# Nanobody mutants against glycine cleavage system H protein

The target was the glycine cleavage system H protein from Oligoflexia.

Target sequence: MPTSLPNELKYTKEHEWIRIEGDKASIGVTGFALEQLGDVVYIELPAIGSSLVAHKAFGTIESTKAVSELFSPATGKVVEINNAIVDAPESLVADAYHKGWLVKVEIAKQPEELMTADEYEKYISGAQ

Starting nanobody, numbered sequentially along the chain: EVQLLESGGGEVQPGGSLRLSCAASGFTISDYPVSWYRQAPGKQREWVSTILRGGRTYYAESVKGRFTISRDNAKNTLYLQMSSLRAEDTAVYYCAKNKNRSVIYYNDENVDYWGQGTLVTVKP

Predicted starting complex, target first:
């Protein structure tokens, strides 16, 4: 099993996490998603100023063996992009939950229909 | 039960075009990544193209610029428009459903359903 899931995050069935701090949020992919992908080689993210819609694709992440769409946990406007991760995608696996954020968004309201760390852990373990 | 039925194969001259179809039943085609693979005589089955759930498309380098994957959600059908066909495109073409809704592997590790295949022959 990967390292413990941070309890302050919320999770999606598409293996994204969101860290919500007031009207701002950071979004990334879980360690579980990175294990399924393998060696990440490319990440495509939307431009600053783009609108994200909850549960819609906003970007892609590609590895040597796989590609996945990135689905947004929230509706909001992109205000930052993690260029360090885009420029060195292989570094994402080292710290998926802190340095591994992909985009920061301004959100108008708190997102709904998200899983806690405990719910997500059960989801990926197949206990459900 | 999931079924995938390919059609549209046949013989064609070099430089010609064909459109392959894959009628899907037992699942909604826009809910999963769906792909085309091909197998030439004496070779391993290889990935050709994928359309992701969100609509983004990917192509093997050997077909990029010549093949276009698309889907018609109302008809629950996947398409492969092939143009500028070459002898090396001769193969049985398969459509495939990925079991994982989010992640597509370039090999066939996560294909859970295959069609029967349709033969494309590019004449010398």

All structures were computer models, and the binding outcomes were predicted from them rather than measured.

## CDR3 beside the target's Q36 helix and V67 strand

The first mutant carried Y105F in the binder's CDR3 loop. Y105 had hydrogen-bonded to the backbone of target Q36 and rested against Q36, K65 and A66. Predicted binding was essentially unchanged, and the starting design was retained. F105 kept only the K65 and A66 contacts, suggesting that the tyrosine hydroxyl contributed little.

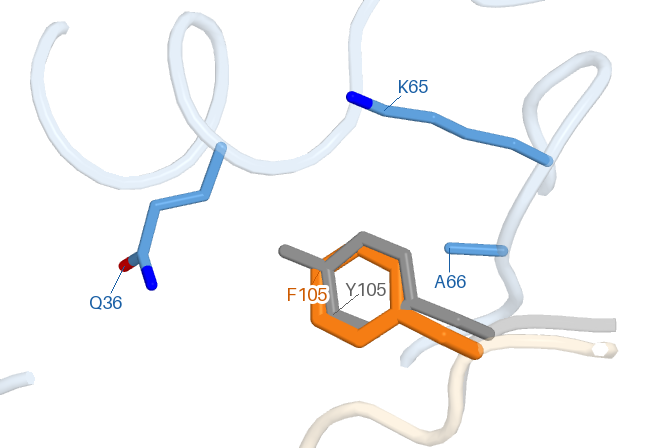
Y105F beside target Q36, K65 and A66, with the old side chain gray, the new one orange and target residues blue. Throughout, dashed lines are the polar contacts of just the one model drawn; the discussion ignores those that don't recur across predictions.

V103M replaced a binder valine that only grazed target L37, A66, V67 and S68. The mutation was predicted to strengthen binding greatly and was carried forward. M103 lay against target Q36, L37, A66 and S68, while binder S102 gained contact with target F71. The longer, flexible side chain probably filled space between helix and strand that valine could not reach.

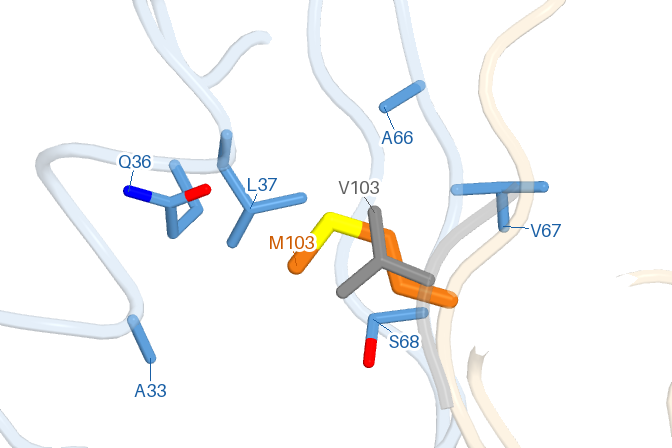
V103M among target A33, Q36, L37, A66, V67 and S68.

Next came I104F, where the binder's isoleucine touched target V67 and shared a backbone hydrogen bond with it. The modelled interface improved markedly, making this the best design so far. F104 made the same contacts, while binder S102 lost its backbone hydrogen bond to target S68 and binder Y106 left target A66. The contacts did not explain the gain, though a flat ring may cover V67 better.

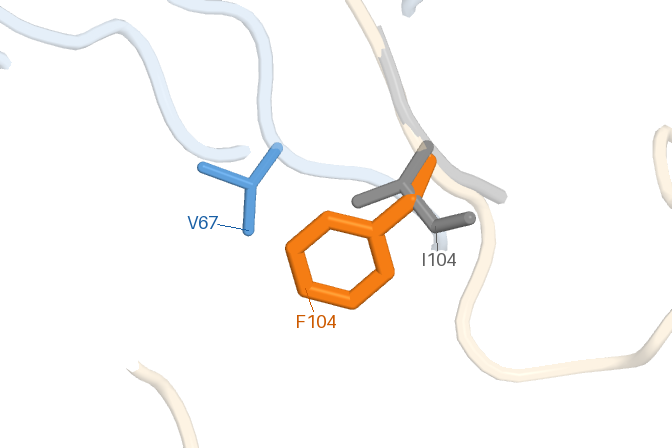
I104F next to target V67.

R53L/M103E changed both CDR2 and CDR3. Binder R53 had formed a salt bridge with target E14, a backbone hydrogen bond to E69 and a contact with F71; binder M103 had touched target Q36, L37, A66 and S68. The pair was computed to be highly unfavorable and was dropped. L53 lost only the salt bridge, whereas E103 kept only S68. A charge in a partly nonpolar site was a plausible cost, but the two effects could not be separated.

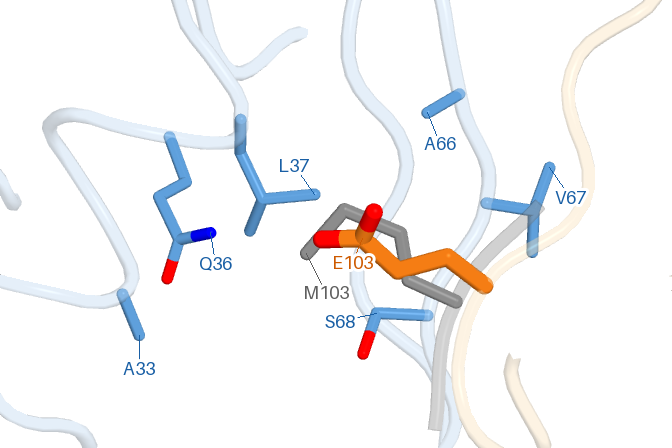
M103E with target Q36, L37, A66 and S68.

Y105S removed the binder ring that lay against target K65 and A66, along with the hydroxyl that reached the Q36 backbone. The mutant was about level by the score and was not kept. S105 only brushed K65 and A66, but binder E109 formed a salt bridge with target K65, and binder S102 regained its bond to target S68. Either the ring was dispensable or these contacts made up for it.

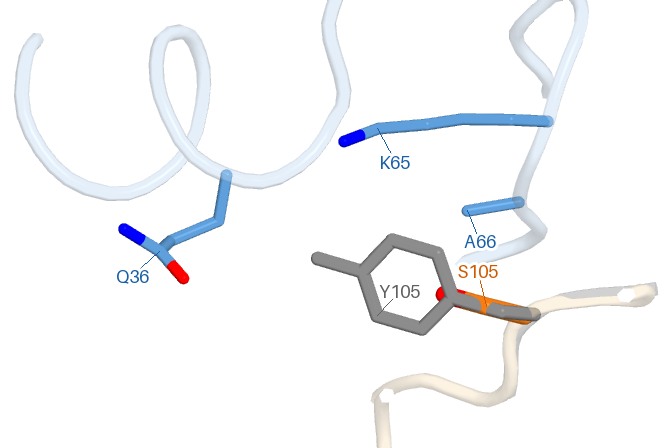
Y105S near target Q36, K65 and A66.

M103I put a branched residue where the binder's methionine spanned target Q36, L37, A66 and S68. It was predicted to weaken binding, so methionine stayed. I103 touched Q36 and L37 but not A66 or S68. Among other shifts, binder S102 traded a backbone hydrogen bond with target E69 for one with S68. Like valine, isoleucine branches next to the backbone, which may fit this space poorly.

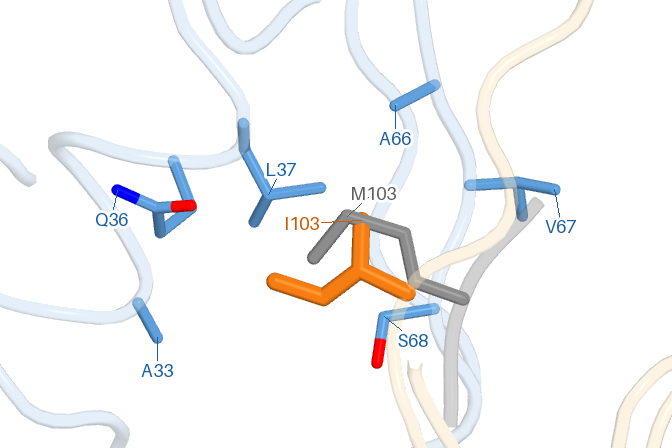
M103I amid target Q36, L37, A66 and S68.

## CDR3 from the target's E14 loop to its K65 loop

S102F enlarged a binder serine that touched target F71 and paired with the backbone of E69. The modelled interface deteriorated, and the mutation was set aside. F102 lost both interactions, instead touching target E14 and making a backbone hydrogen bond to S68. Binder Y106 also shifted from target T64 and V67 to A66, so the bulky ring may have displaced the loop.

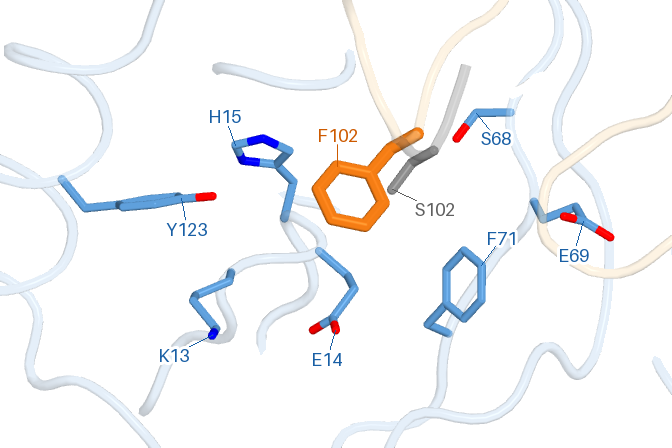
S102F with target E14, H15, S68, E69 and F71.

Y106H altered a binder tyrosine that contacted target T64, K65 and V67 and shared a backbone hydrogen bond with K65. This was predicted to destabilize the complex severely, and tyrosine remained. H106 held both K65 interactions but reached neither T64 nor V67. The smaller, more polar ring probably covered this part of the target less well.

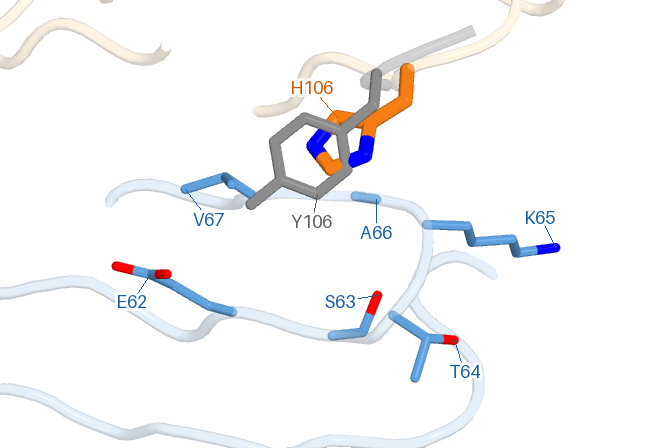
Y106H along target E62 through V67.

In F104W, tryptophan replaced the binder phenylalanine that lay over target V67 and bonded to its backbone. The mutant was inferior by the score and was discarded. W104 preserved both interactions, and binder Y106 gained contact with target A66. Nothing in these contacts accounted for the decline; the larger ring may simply have fitted less comfortably.

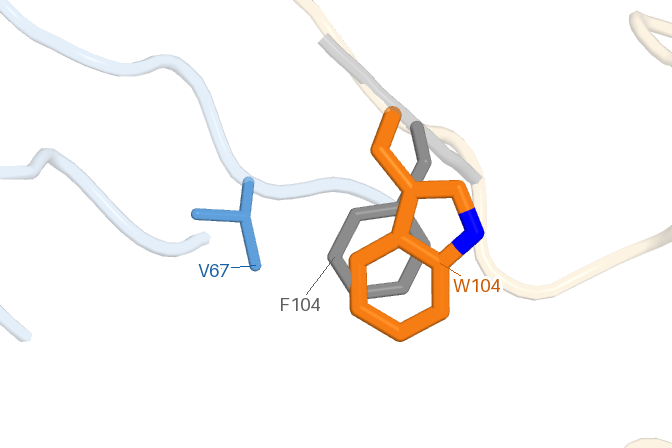
F104W beside target V67.

## CDR2 around target E69 and E44

G54H added a side chain to a binder glycine whose backbone hydrogen-bonded to target E69. The change was computed to be unfavorable and was not adopted. H54 kept that bond, added another to E69 and pressed against target A57 and E69. Crowding, or the cost of stripping water from polar groups, may have outweighed the added contacts.

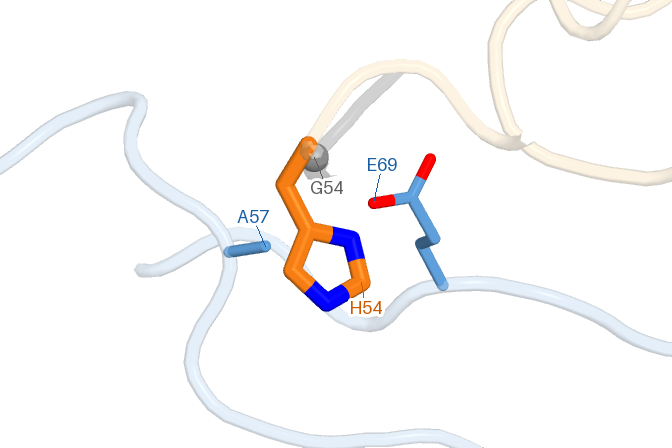
G54H near target A57 and E69.

R53I/Y58Q altered binder R53, which engaged target E14, E69 and F71, and binder Y58, which leaned on target E62 and V67. Together the mutations were predicted to weaken binding, and neither was kept. I53 retained the E69 and F71 interactions without the E14 salt bridge, while Q58 scarcely reached E62 or V67. Losing the charge, the aromatic surface or both could have been responsible.

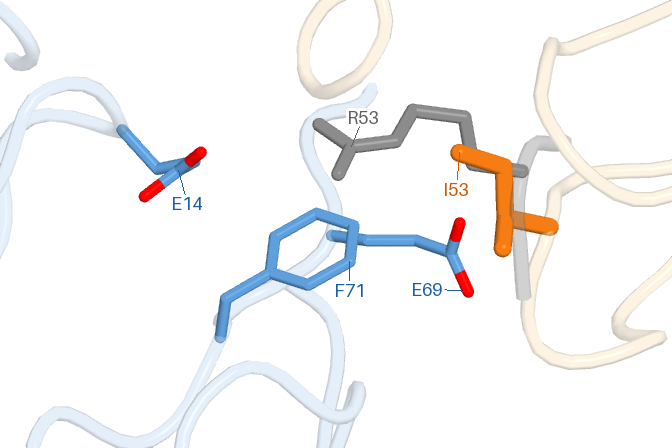
R53I with target E14, E69 and F71.

R56K/M103L made two conservative exchanges. Binder R56 had formed a salt bridge with target E44 and had touched and hydrogen-bonded to T60; binder M103 had contacted target Q36, L37, A66 and S68. The predicted stability of the complex hardly moved, and the best design so far stood. K56 kept only the salt bridge, and L103 only Q36 and L37. Leucine branches farther from the backbone than isoleucine and may be better tolerated, although it was never tried alone. Binder R53 also lost its salt bridge to target E14, hinting that this pairing was not essential.

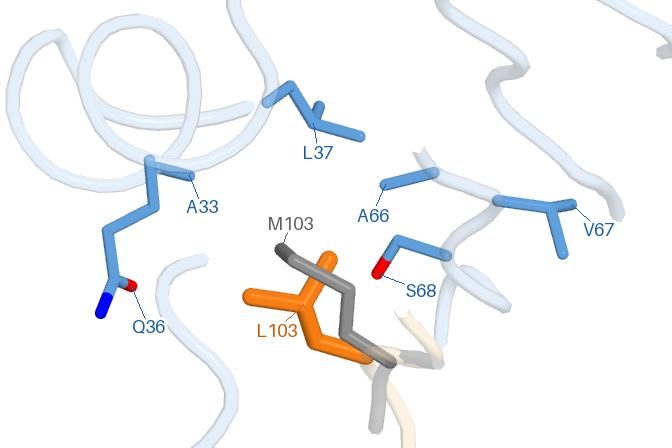
M103L among target Q36, L37, A66 and S68.

## The binder loops facing target E69, K65 and E14

G54S/Y105S placed a serine in both CDR2 and CDR3. Binder G54 had offered only its backbone bond to target E69, and binder Y105 had touched target K65 and A66 and bonded to the Q36 backbone. The pair was predicted to stabilize the complex and became the best design so far.

S54 added a hydrogen bond to target E69, while S105 made little contact. Binder N100 gained a hydrogen bond to target Q36, and binder R101 and E109 formed salt bridges with target E14 and K65, respectively. Because Y105S alone had been neutral in the same background, the gain pointed to G54S, perhaps in cooperation with S105. Serine probably supplied a partner for E69 without the bulk of histidine.

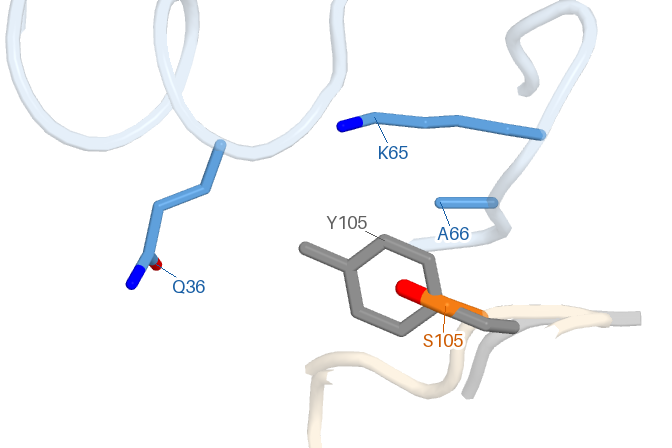
Y105S alongside target Q36, K65 and A66.

F104M/E109D changed the binder ring over target V67 and shortened the binder glutamate paired with target K65. The modelled interface deteriorated, so both mutations were dropped. M104 retained the V67 contact and backbone bond, but D109 had no lasting contact with the target. Aspartate was probably too short to reach K65, though loss of the ring may also have mattered.

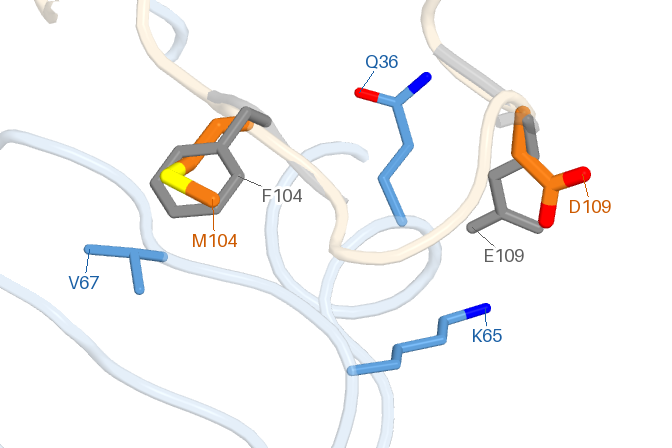
F104M/E109D with target Q36, K65 and V67.

S102H/Y106R replaced binder S102, which touched target F71 and bonded to the E69 backbone, and binder Y106, which lay along target K65 and bonded to its backbone. By the score this mutant was inferior, and it was not retained. H102 kept the serine's interactions, touched target E14 and H15, and hydrogen-bonded to Q36 and S68. R106 kept only its backbone bond, and binder N100 and R101 lost their links to target Q36 and E14. Histidine may have displaced those neighbors, and arginine may have been repelled by K65, but neither mutation was tested alone.

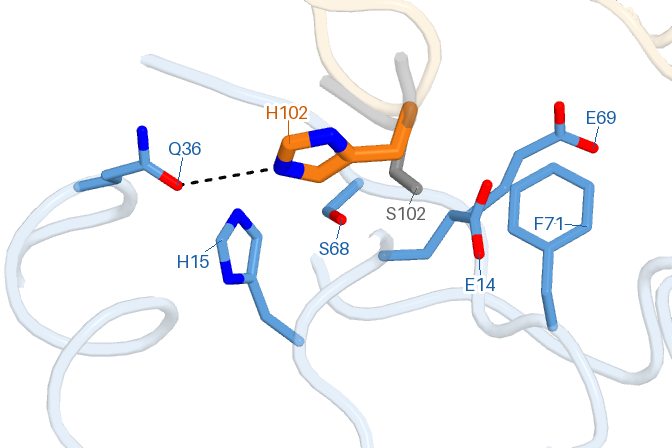
S102H among target E14, H15, Q36, S68, E69 and F71.

## The interface as a whole

The best design overall carried G54S/V103M/I104F/Y105S and was predicted to bind far more strongly than the starting nanobody.

Final sequence: EVQLLESGGGEVQPGGSLRLSCAASGFTISDYPVSWYRQAPGKQREWVSTILRSGRTYYAESVKGRFTISRDNAKNTLYLQMSSLRAEDTAVYYCAKNKNRSMFSYNDENVDYWGQGTLVTVKP

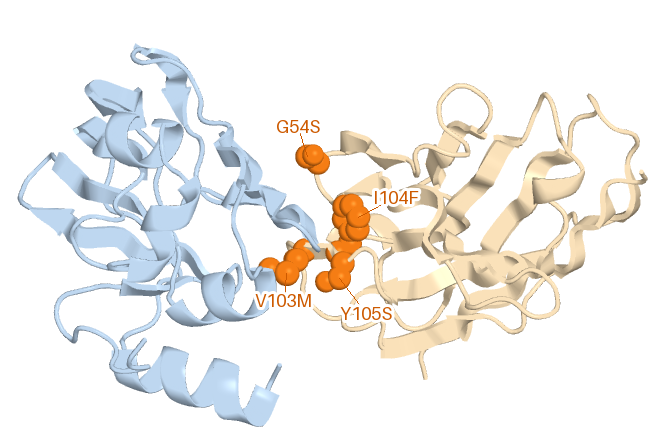
The final complex, with the target pale blue, the binder pale orange and side chains that differ from the start as orange spheres.

The predictions favored a binder whose CDR3 backbone, at positions 102, 104 and 106, paired with target E69, V67 and K65. The largest gains came from a long, flexible, nonpolar methionine at binder 103, reaching from target Q36 and L37 to A66 and S68, and from phenylalanine at binder 104 over target V67. Small serines suited binder 54 and 102 beside target E69, and tyrosine suited binder 106, whereas 105 needed no ring. Around this core, binder R53 and R101 met target E14, binder R56 met target E44, and binder E109 met target K65, while binder Y58 helped cover target V67.

In the binder, the predictions disfavored valine or isoleucine at 103, isoleucine or tryptophan at 104, bulky rings at 54 or 102, and histidine at 106. Glutamate at 103, methionine at 104, arginine at 106, aspartate at 109 and replacement of R53 or Y58 also looked best avoided, though that evidence came only from double mutants.